# Side-chain replacements in a minibinder against elongation factor 1-beta

The binder covers a patch of beta strands and adjoining loops on elongation factor 1-beta from the TACK group of archaea. The strands present aliphatic side chains beside charged and polar ones, while the loops carry an aspartate, a valine and a phenylalanine. All structures and binding outcomes here come from computation, not measurement.

Target sequence: MAKVLVSMKILPSDVTTDLNLLKKKIEKELPKFASVYKFSEEPIAFGLTALIAHIVIPEEKSGGLDDVEKQLQKIDEISQMETLMVRRV

Starting binder, 89 residues: SFSKIGELLAEAEKLLPSKSARRRMRRAAKKIMKKLNEGISEEEFLSELEEVREELLPEVDTEKSKRKFLLLVGQAKYEFKRVMKKRNQ

Modelled complex:
């Protein structure tokens, strides 16, 4: 069964945001059809660290990425999201 | 274009309570934008941002505003990397 891998860069809304708690909140808020394959952290500067979420979505789920984005937008601890890559796996 | 960096620095200026501090920030932002348009390295850009942080962060009068100041400066660094990545594609 084909899947889509979405790599998304997530900037917290505060330099003091606990990234481990943010990861858990992302996993909880995701639609049930989506899951996080892996998180990576990328230090930016001045205490700001970006979180990269690698999210797996079933290919047959129409509008799956849009649904993921809508659910993650509910998280107040996120200031910016950027989709880096979308690919079939 | 580096226009979003200018916007981020202008937002950081709004967090400064004194006219003197805001004037110094505006002058620094103008210098930074000129250097960006002339072409500077990532290392030199980071050095310019660190000078702004060292001089002006102490002028911010609340802990919440200090965190916002750091977020804006960090986002400026992130935006530089994003723009340069696109130019190198």
């Amino acid at each position: 069964m084909a899947k889509v891998l979405v790599s998304m860069k997530i900037l917290p809304s505060d330099v003091t945001t606990d990234l481990n708690l943010l990861k858990k909140k992302i996993e909880k808020e995701l639609p049930k059809f989506a899951s996080v394959y892996k998180f990576s952290e990328e230090p930016i500067a001045f205490g700001l660290t970006a979180l990269i979420a690698h999210i797996v979505i079933p290919e047959e789920k129409s509008g799956g990425l849009d649904d993921v984005e809508k659910q993650l937008q509910k998280i107040d601890e996120i200031s910016q999201m950027e989709t880096l890559m979308v690919r079939r796996v | 274009s580096f226009s979003k960096i200018g916007e981020l620095l202008a937002e950081a200026e709004k967090l400064l309570p004194s006219k003197s501090a805001r004037r110094r920030m505006r002058r620094a932002a103008k210098k930074i934008m000129k250097k960006l348009n002339e072409g500077i390295s990532e290392e030199e850009f980071l050095s310019e941002l660190e000078e702004v942080r060292e001089e002006l962060l102490p002028e911010v009068d609340t802990e919440k505003s200090k965190r916002k100041f750091l977020l804006l400066v960090g986002q400026a660094k992130y935006e530089f990397k994003r723009v340069m990545k696109k130019r190198n594609q």

The starting binder meets target Phe46 with helix 3 and lays helix 4 across the patch. Each round makes one replacement in the reference, the best binder so far.

## 1. Arg67Lys

Arg67Lys lowers predicted affinity relative to the reference. In helix 4, binder Arg67 forms a salt bridge with target Asp14 and rests against target Val15 and Thr16. The lysine variant cannot be placed reliably, suggesting that positive charge alone does not substitute for arginine's reach and flat guanidinium group.

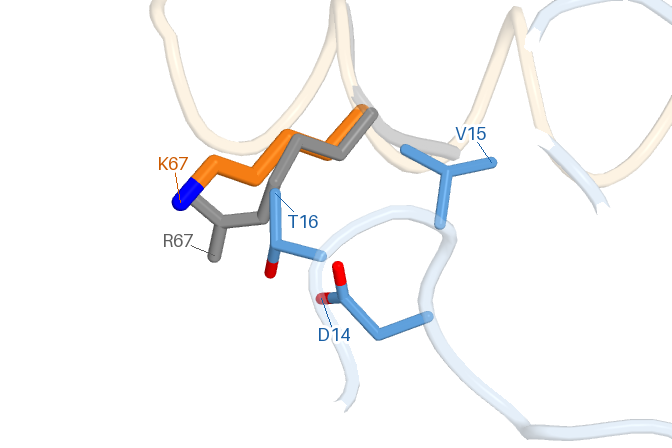
Arg67Lys beside target Asp14, Val15 and Thr16, with the old side chain gray, the new one orange and target residues blue. In every panel, a dashed line is a polar contact in that particular model; the text counts only contacts that most of the models share.

## 2. Leu70Ala

The Leu70Ala variant is predicted to bind less tightly than the reference. Binder Leu70, in helix 4, lies against target Val15. The variant's binding geometry is uncertain, but alanine is probably too short to maintain this hydrophobic contact.

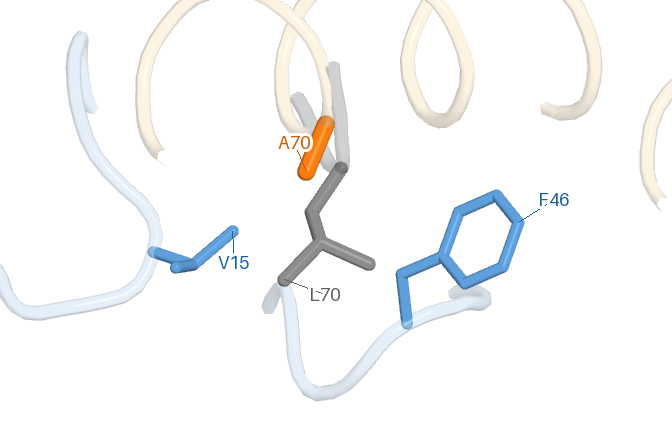
Leu70Ala with target Val15 and Phe46.

## 3. Arg53Phe

With Arg53Phe, the binder's modelled grip weakens. Binder Arg53 reaches from helix 3 to target Phe46, and the variant has no dependable placement. Arginine can lay its chain and charged group along an aromatic ring, an arrangement that a rigid phenylalanine may not reproduce.

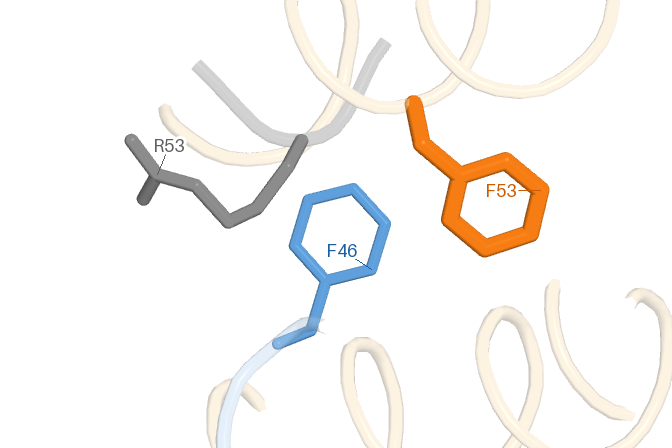
Arg53Phe beside target Phe46.

## 4. Arg67Met

Arg67Met brings a decline in computed affinity. Methionine offers a flexible chain for target Val15 and Thr16 but cannot form the salt bridge with target Asp14. That loss is a plausible cause, although the new contacts are unresolved.

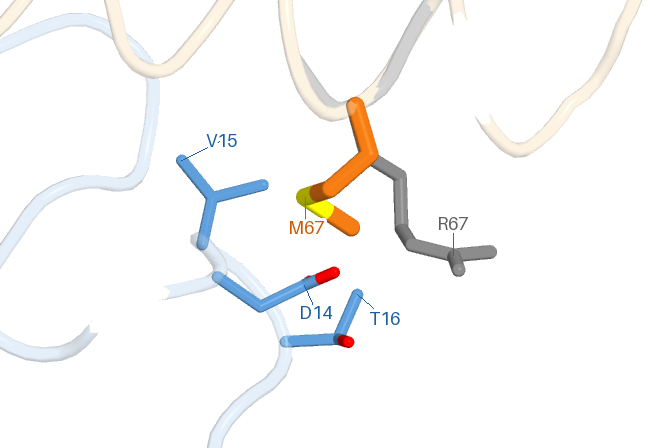
Arg67Met laid onto the reference pose, with target Asp14, Val15 and Thr16.

## 5. Gln75Trp

The Gln75Trp variant is expected to bind less tightly than the reference. Binder Gln75, in helix 4, only grazes target Leu48 and Ser79. No trustworthy arrangement emerges for the variant, whose indole ring may exceed the available space.

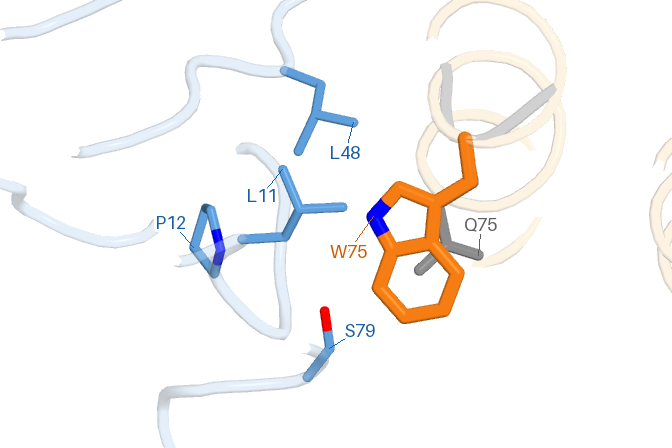
Gln75Trp laid onto the reference pose, with target Leu11, Pro12, Leu48 and Ser79.

## 6. Leu71Phe

With Leu71Phe, the predicted hold on the target is poorer. Binder Leu71, in helix 4, sits against target Ser13 and Leu48. The variant's placement is uncertain, but since phenylalanine is also hydrophobic, size or shape is the likelier problem.

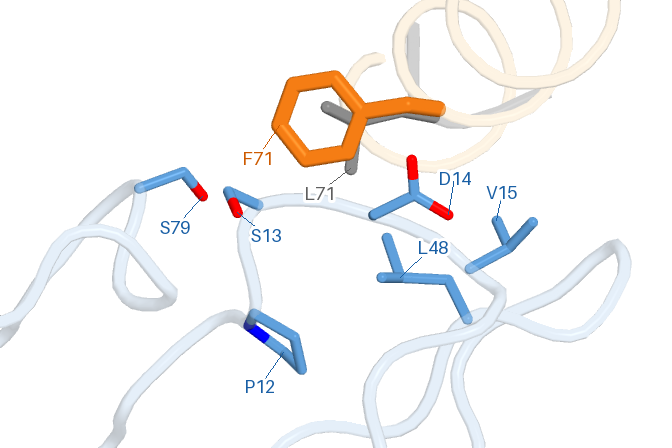
Leu71Phe with target Pro12 to Val15, Leu48 and Ser79.

## 7. Gln75Leu

Gln75Leu gives a large improvement in predicted affinity. Where glutamine only skims the surface, binder Leu75 nestles against target Leu11 and Leu48. A medium-sized aliphatic group apparently suits these strand leucines better than a polar amide or a bulky indole. The gain comes despite the loss of the hydrogen bond from binder Lys77 to the backbone of target Ile44. This variant becomes the reference.

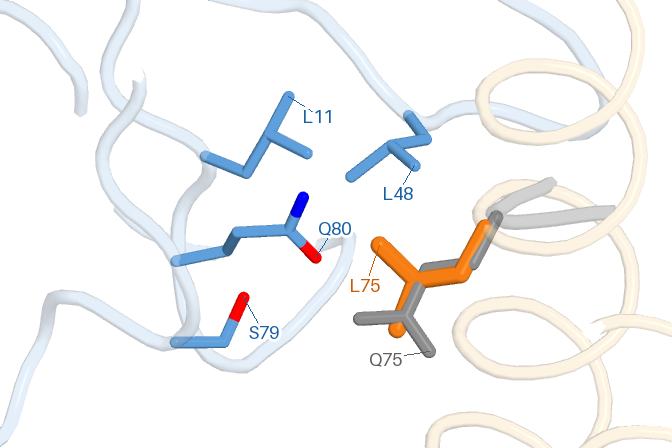
Gln75Leu with target Leu11, Leu48, Ser79 and Gln80.

## 8. Leu71Tyr

The Leu71Tyr variant is predicted to bind far less tightly than the new reference. Leucine's fit against target Ser13 and Leu48 gives way to a poorly defined complex. As with phenylalanine, an aromatic ring seems ill suited here.

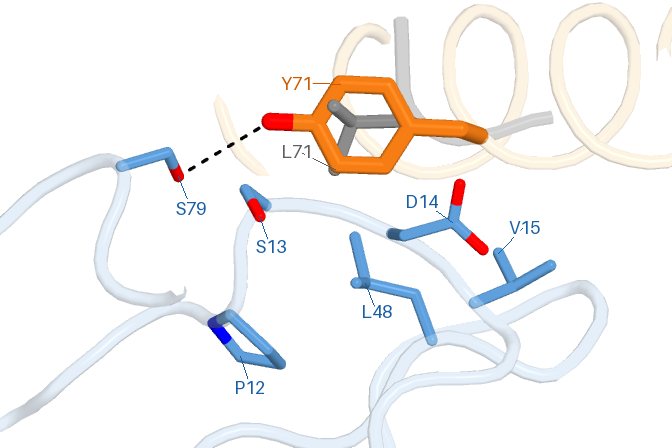
Leu71Tyr with target Pro12 to Val15, Leu48 and Ser79.

## 9. Leu46Trp

With Leu46Trp, the modelled grip is much worse. Binder Leu46, in helix 3, is among the side chains surrounding target Phe46. Tryptophan may crowd that ring, though the variant's structure is too uncertain to show this.

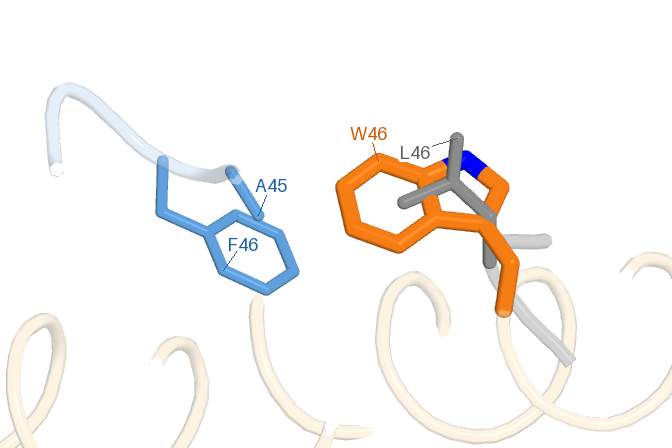
Binder replacement Leu46Trp beside target Ala45 and Phe46.

## 10. Val73Leu

Val73Leu improves computed affinity over the reference. Both side chains contact target Phe46 from helix 4, but the longer leucine plausibly fills the space around the ring more completely. Binder Leu70 now also reaches that ring, while binder Glu50 loses contact with it, so its surroundings become more hydrophobic. The replacement is carried forward with Gln75Leu.

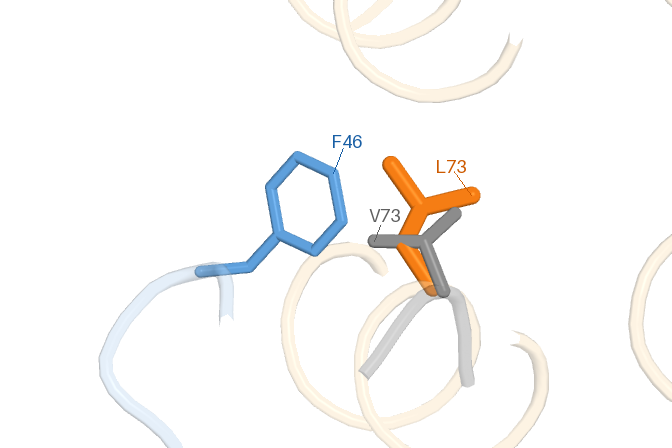
Val73Leu beside target Phe46.

## 11. Lys4Gly

The Lys4Gly variant is expected to bind about as tightly as the reference. Binder Lys4, in helix 1, hydrogen-bonds to target Gln80, whereas glycine makes no lasting contact. The bond appears to contribute little, perhaps because water competes for it. The reference keeps lysine.

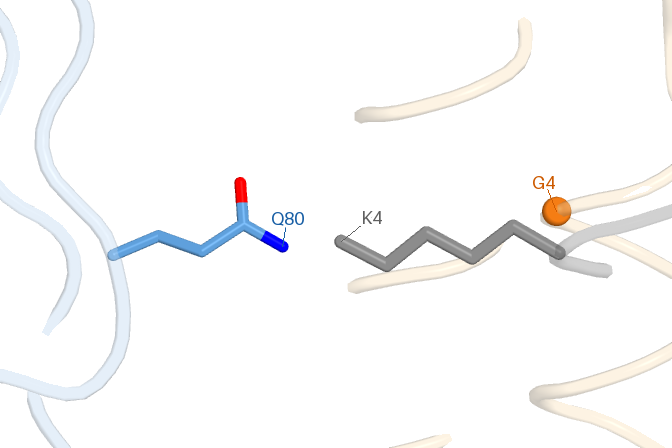
Lys4Gly beside target Gln80.

## 12. Arg67Thr

With Arg67Thr, the predicted grip weakens sharply. Threonine still touches target Val15 but loses arginine's contacts with target Asp14 and Thr16, including the salt bridge. Together with the lysine and methionine results, this suggests that the loop needs both the length and the charged head of arginine.

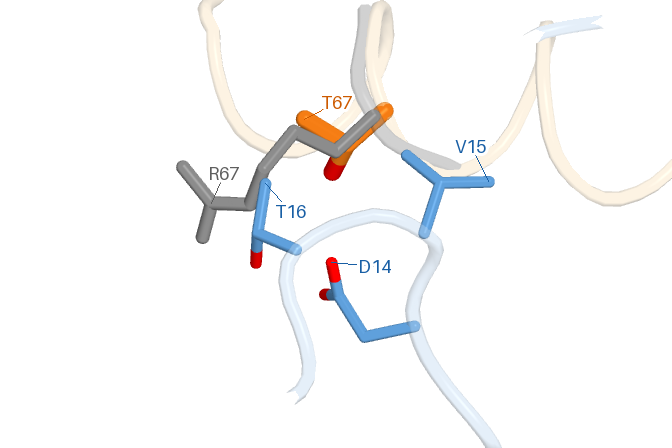
Arg67Thr with target Asp14, Val15 and Thr16.

## 13. Leu70Phe

Leu70Phe reduces predicted affinity. Phenylalanine meets target Val15 and Phe46 just as leucine does, so the contacts do not explain the decline. Since alanine also fares worse, leucine's intermediate size may fit best.

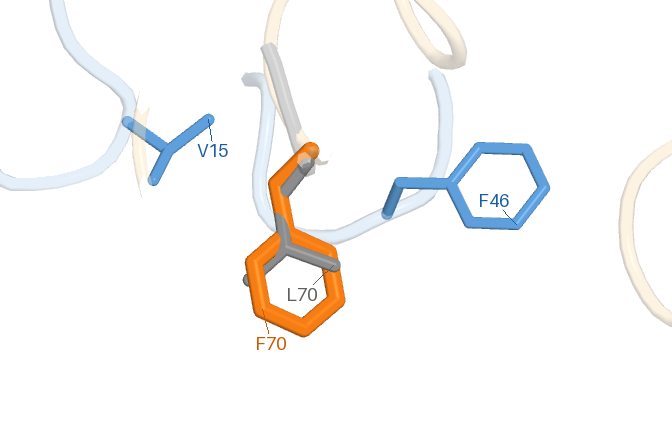
Leu70Phe with target Val15 and Phe46.

## 14. Lys85Arg

The Lys85Arg variant is computed to bind more tightly than the reference. Near the end of helix 4, binder Lys85 has no persistent partner, whereas arginine forms a salt bridge with target Glu82. It also approaches the positive charge of target Lys9, but the attraction seems to outweigh any repulsion. Arg85 joins the reference.

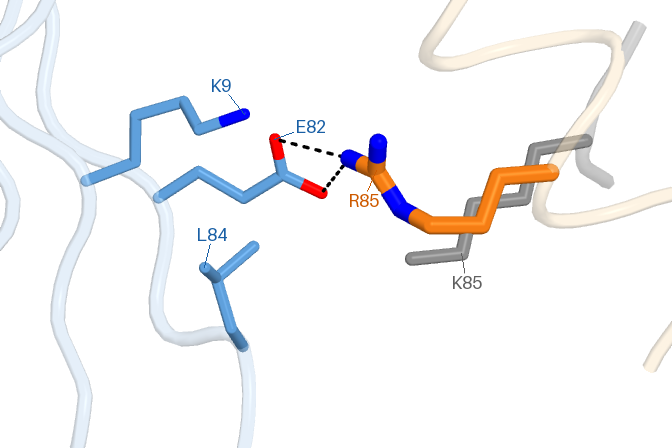
Lys85Arg with target Lys9, Glu82 and Leu84.

## 15. Phe80Tyr

With Phe80Tyr, the modelled grip stays about the same. Neither ring at this helix 4 position engages the target consistently, so the added hydroxyl presumably has little to offer the interface. Phenylalanine is retained.

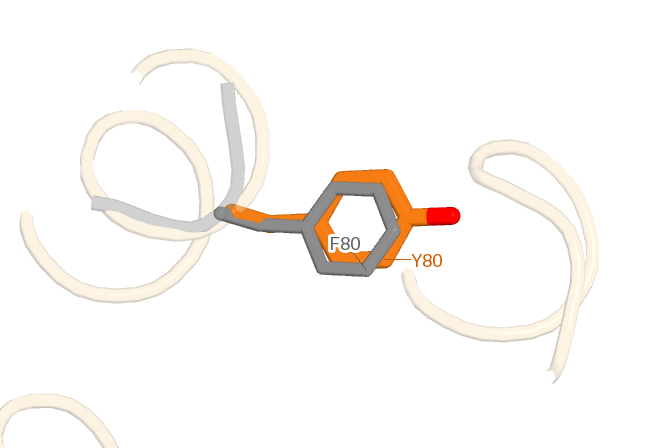
Phe80Tyr, with no target residue near enough to be drawn.

## 16. Arg53Phe

Arg53Phe, now made in the updated reference, causes a steep decline in predicted affinity. Binder Arg53 still leans on target Phe46 in the reference, and the variant again lacks a credible placement. The replacements adopted since round 3 evidently do not make this arginine dispensable.

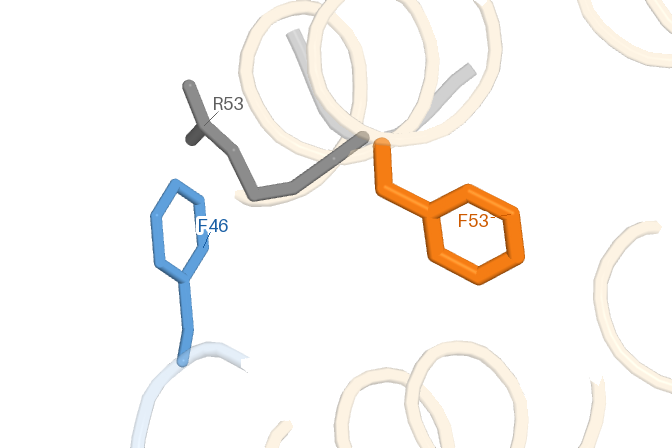
Arg53Phe next to target Phe46.

## 17. Leu71Tyr

The Leu71Tyr variant of the current reference is predicted to bind far less tightly. Tyrosine keeps leucine's contacts with target Ser13 and Leu48, adds target Asp14 and Val15, and hydrogen-bonds to target Ser79 and the backbone of target Pro12. Elsewhere, however, binder Leu75 parts from target Leu11, binder Arg67 loses its packing against target Asp14, and binder Lys4 loses its bond to target Gln80. The ring seems to gain its contacts at the expense of the wider fit.

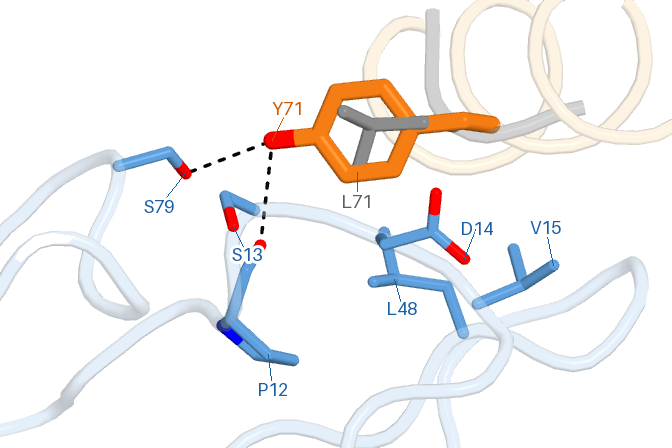
Leu71Tyr among target Pro12 to Val15, Leu48 and Ser79.

## 18. Gly74Trp

With Gly74Trp, the computed hold is far weaker. Binder Gly74, in helix 4, lightly brushes target Ile44, Ala45, Phe46 and Leu48. The variant cannot be positioned with confidence, and the helix probably runs too close to the target here to admit an indole.

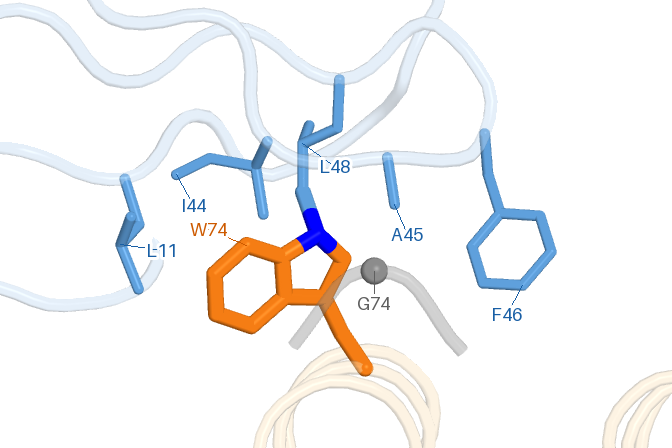
Gly74Trp with target Leu11, Ile44, Ala45, Phe46 and Leu48.

## 19. Lys81Gln

Lys81Gln raises predicted affinity above the reference. In helix 4, binder Lys81 forms a salt bridge with target Glu42, while glutamine makes only glancing contact with target Lys9, Glu42 and Ile44. Binder Lys77, however, regains its hydrogen bond to the backbone of target Ile44, binder Arg85 reaches target Leu84, and binder Tyr78 trades packing against target Ile44 for target Glu82. The benefit probably comes from these adjustments among neighbours. The replacement is kept.

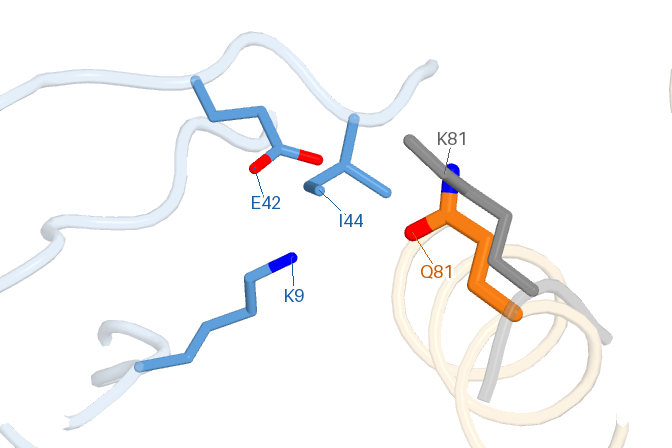
Lys81Gln with target Lys9, Glu42 and Ile44.

## The resulting design and the target's preferences

The best design is Val73Leu/Gln75Leu/Lys81Gln/Lys85Arg. It has a confidently modelled interface and is predicted to bind far better than the starting binder.

Final sequence: SFSKIGELLAEAEKLLPSKSARRRMRRAAKKIMKKLNEGISEEEFLSELEEVREELLPEVDTEKSKRKFLLLLGLAKYEFQRVMRKRNQ

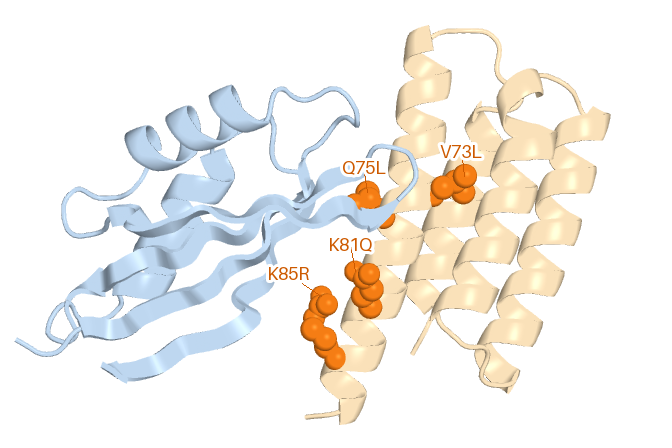
The final complex, with the target pale blue, the binder pale orange and the side chains of Val73Leu/Gln75Leu/Lys81Gln/Lys85Arg as orange spheres.

The predictions favor a binder that encloses target Phe46 with leucines at positions 46, 49, 70 and 73, together with Arg53. Nearby, binder Leu71 meets target Ser13 and Leu48, and binder Leu75, the source of the largest predicted gain, covers target Leu11 and Leu48. Medium-sized aliphatic side chains suit both regions, and binder position 74 probably needs to stay small.

Among polar interactions, the predictions favor binder Arg67 against target Asp14 and binder Arg85 against target Glu82. Binder Tyr78 also bonds to that glutamate, and binder Lys77 to the backbone of target Ile44, although neither is tested by replacement. At binder position 81, neutral glutamine is preferred to lysine despite the lost salt bridge.

The changes to avoid are aromatic replacements at binder positions 46, 53, 70, 71, 74 and 75, truncation of binder Leu70, and exchange of binder Arg67, even for lysine. Added contacts appear to help only when the rest of the interface can accommodate them.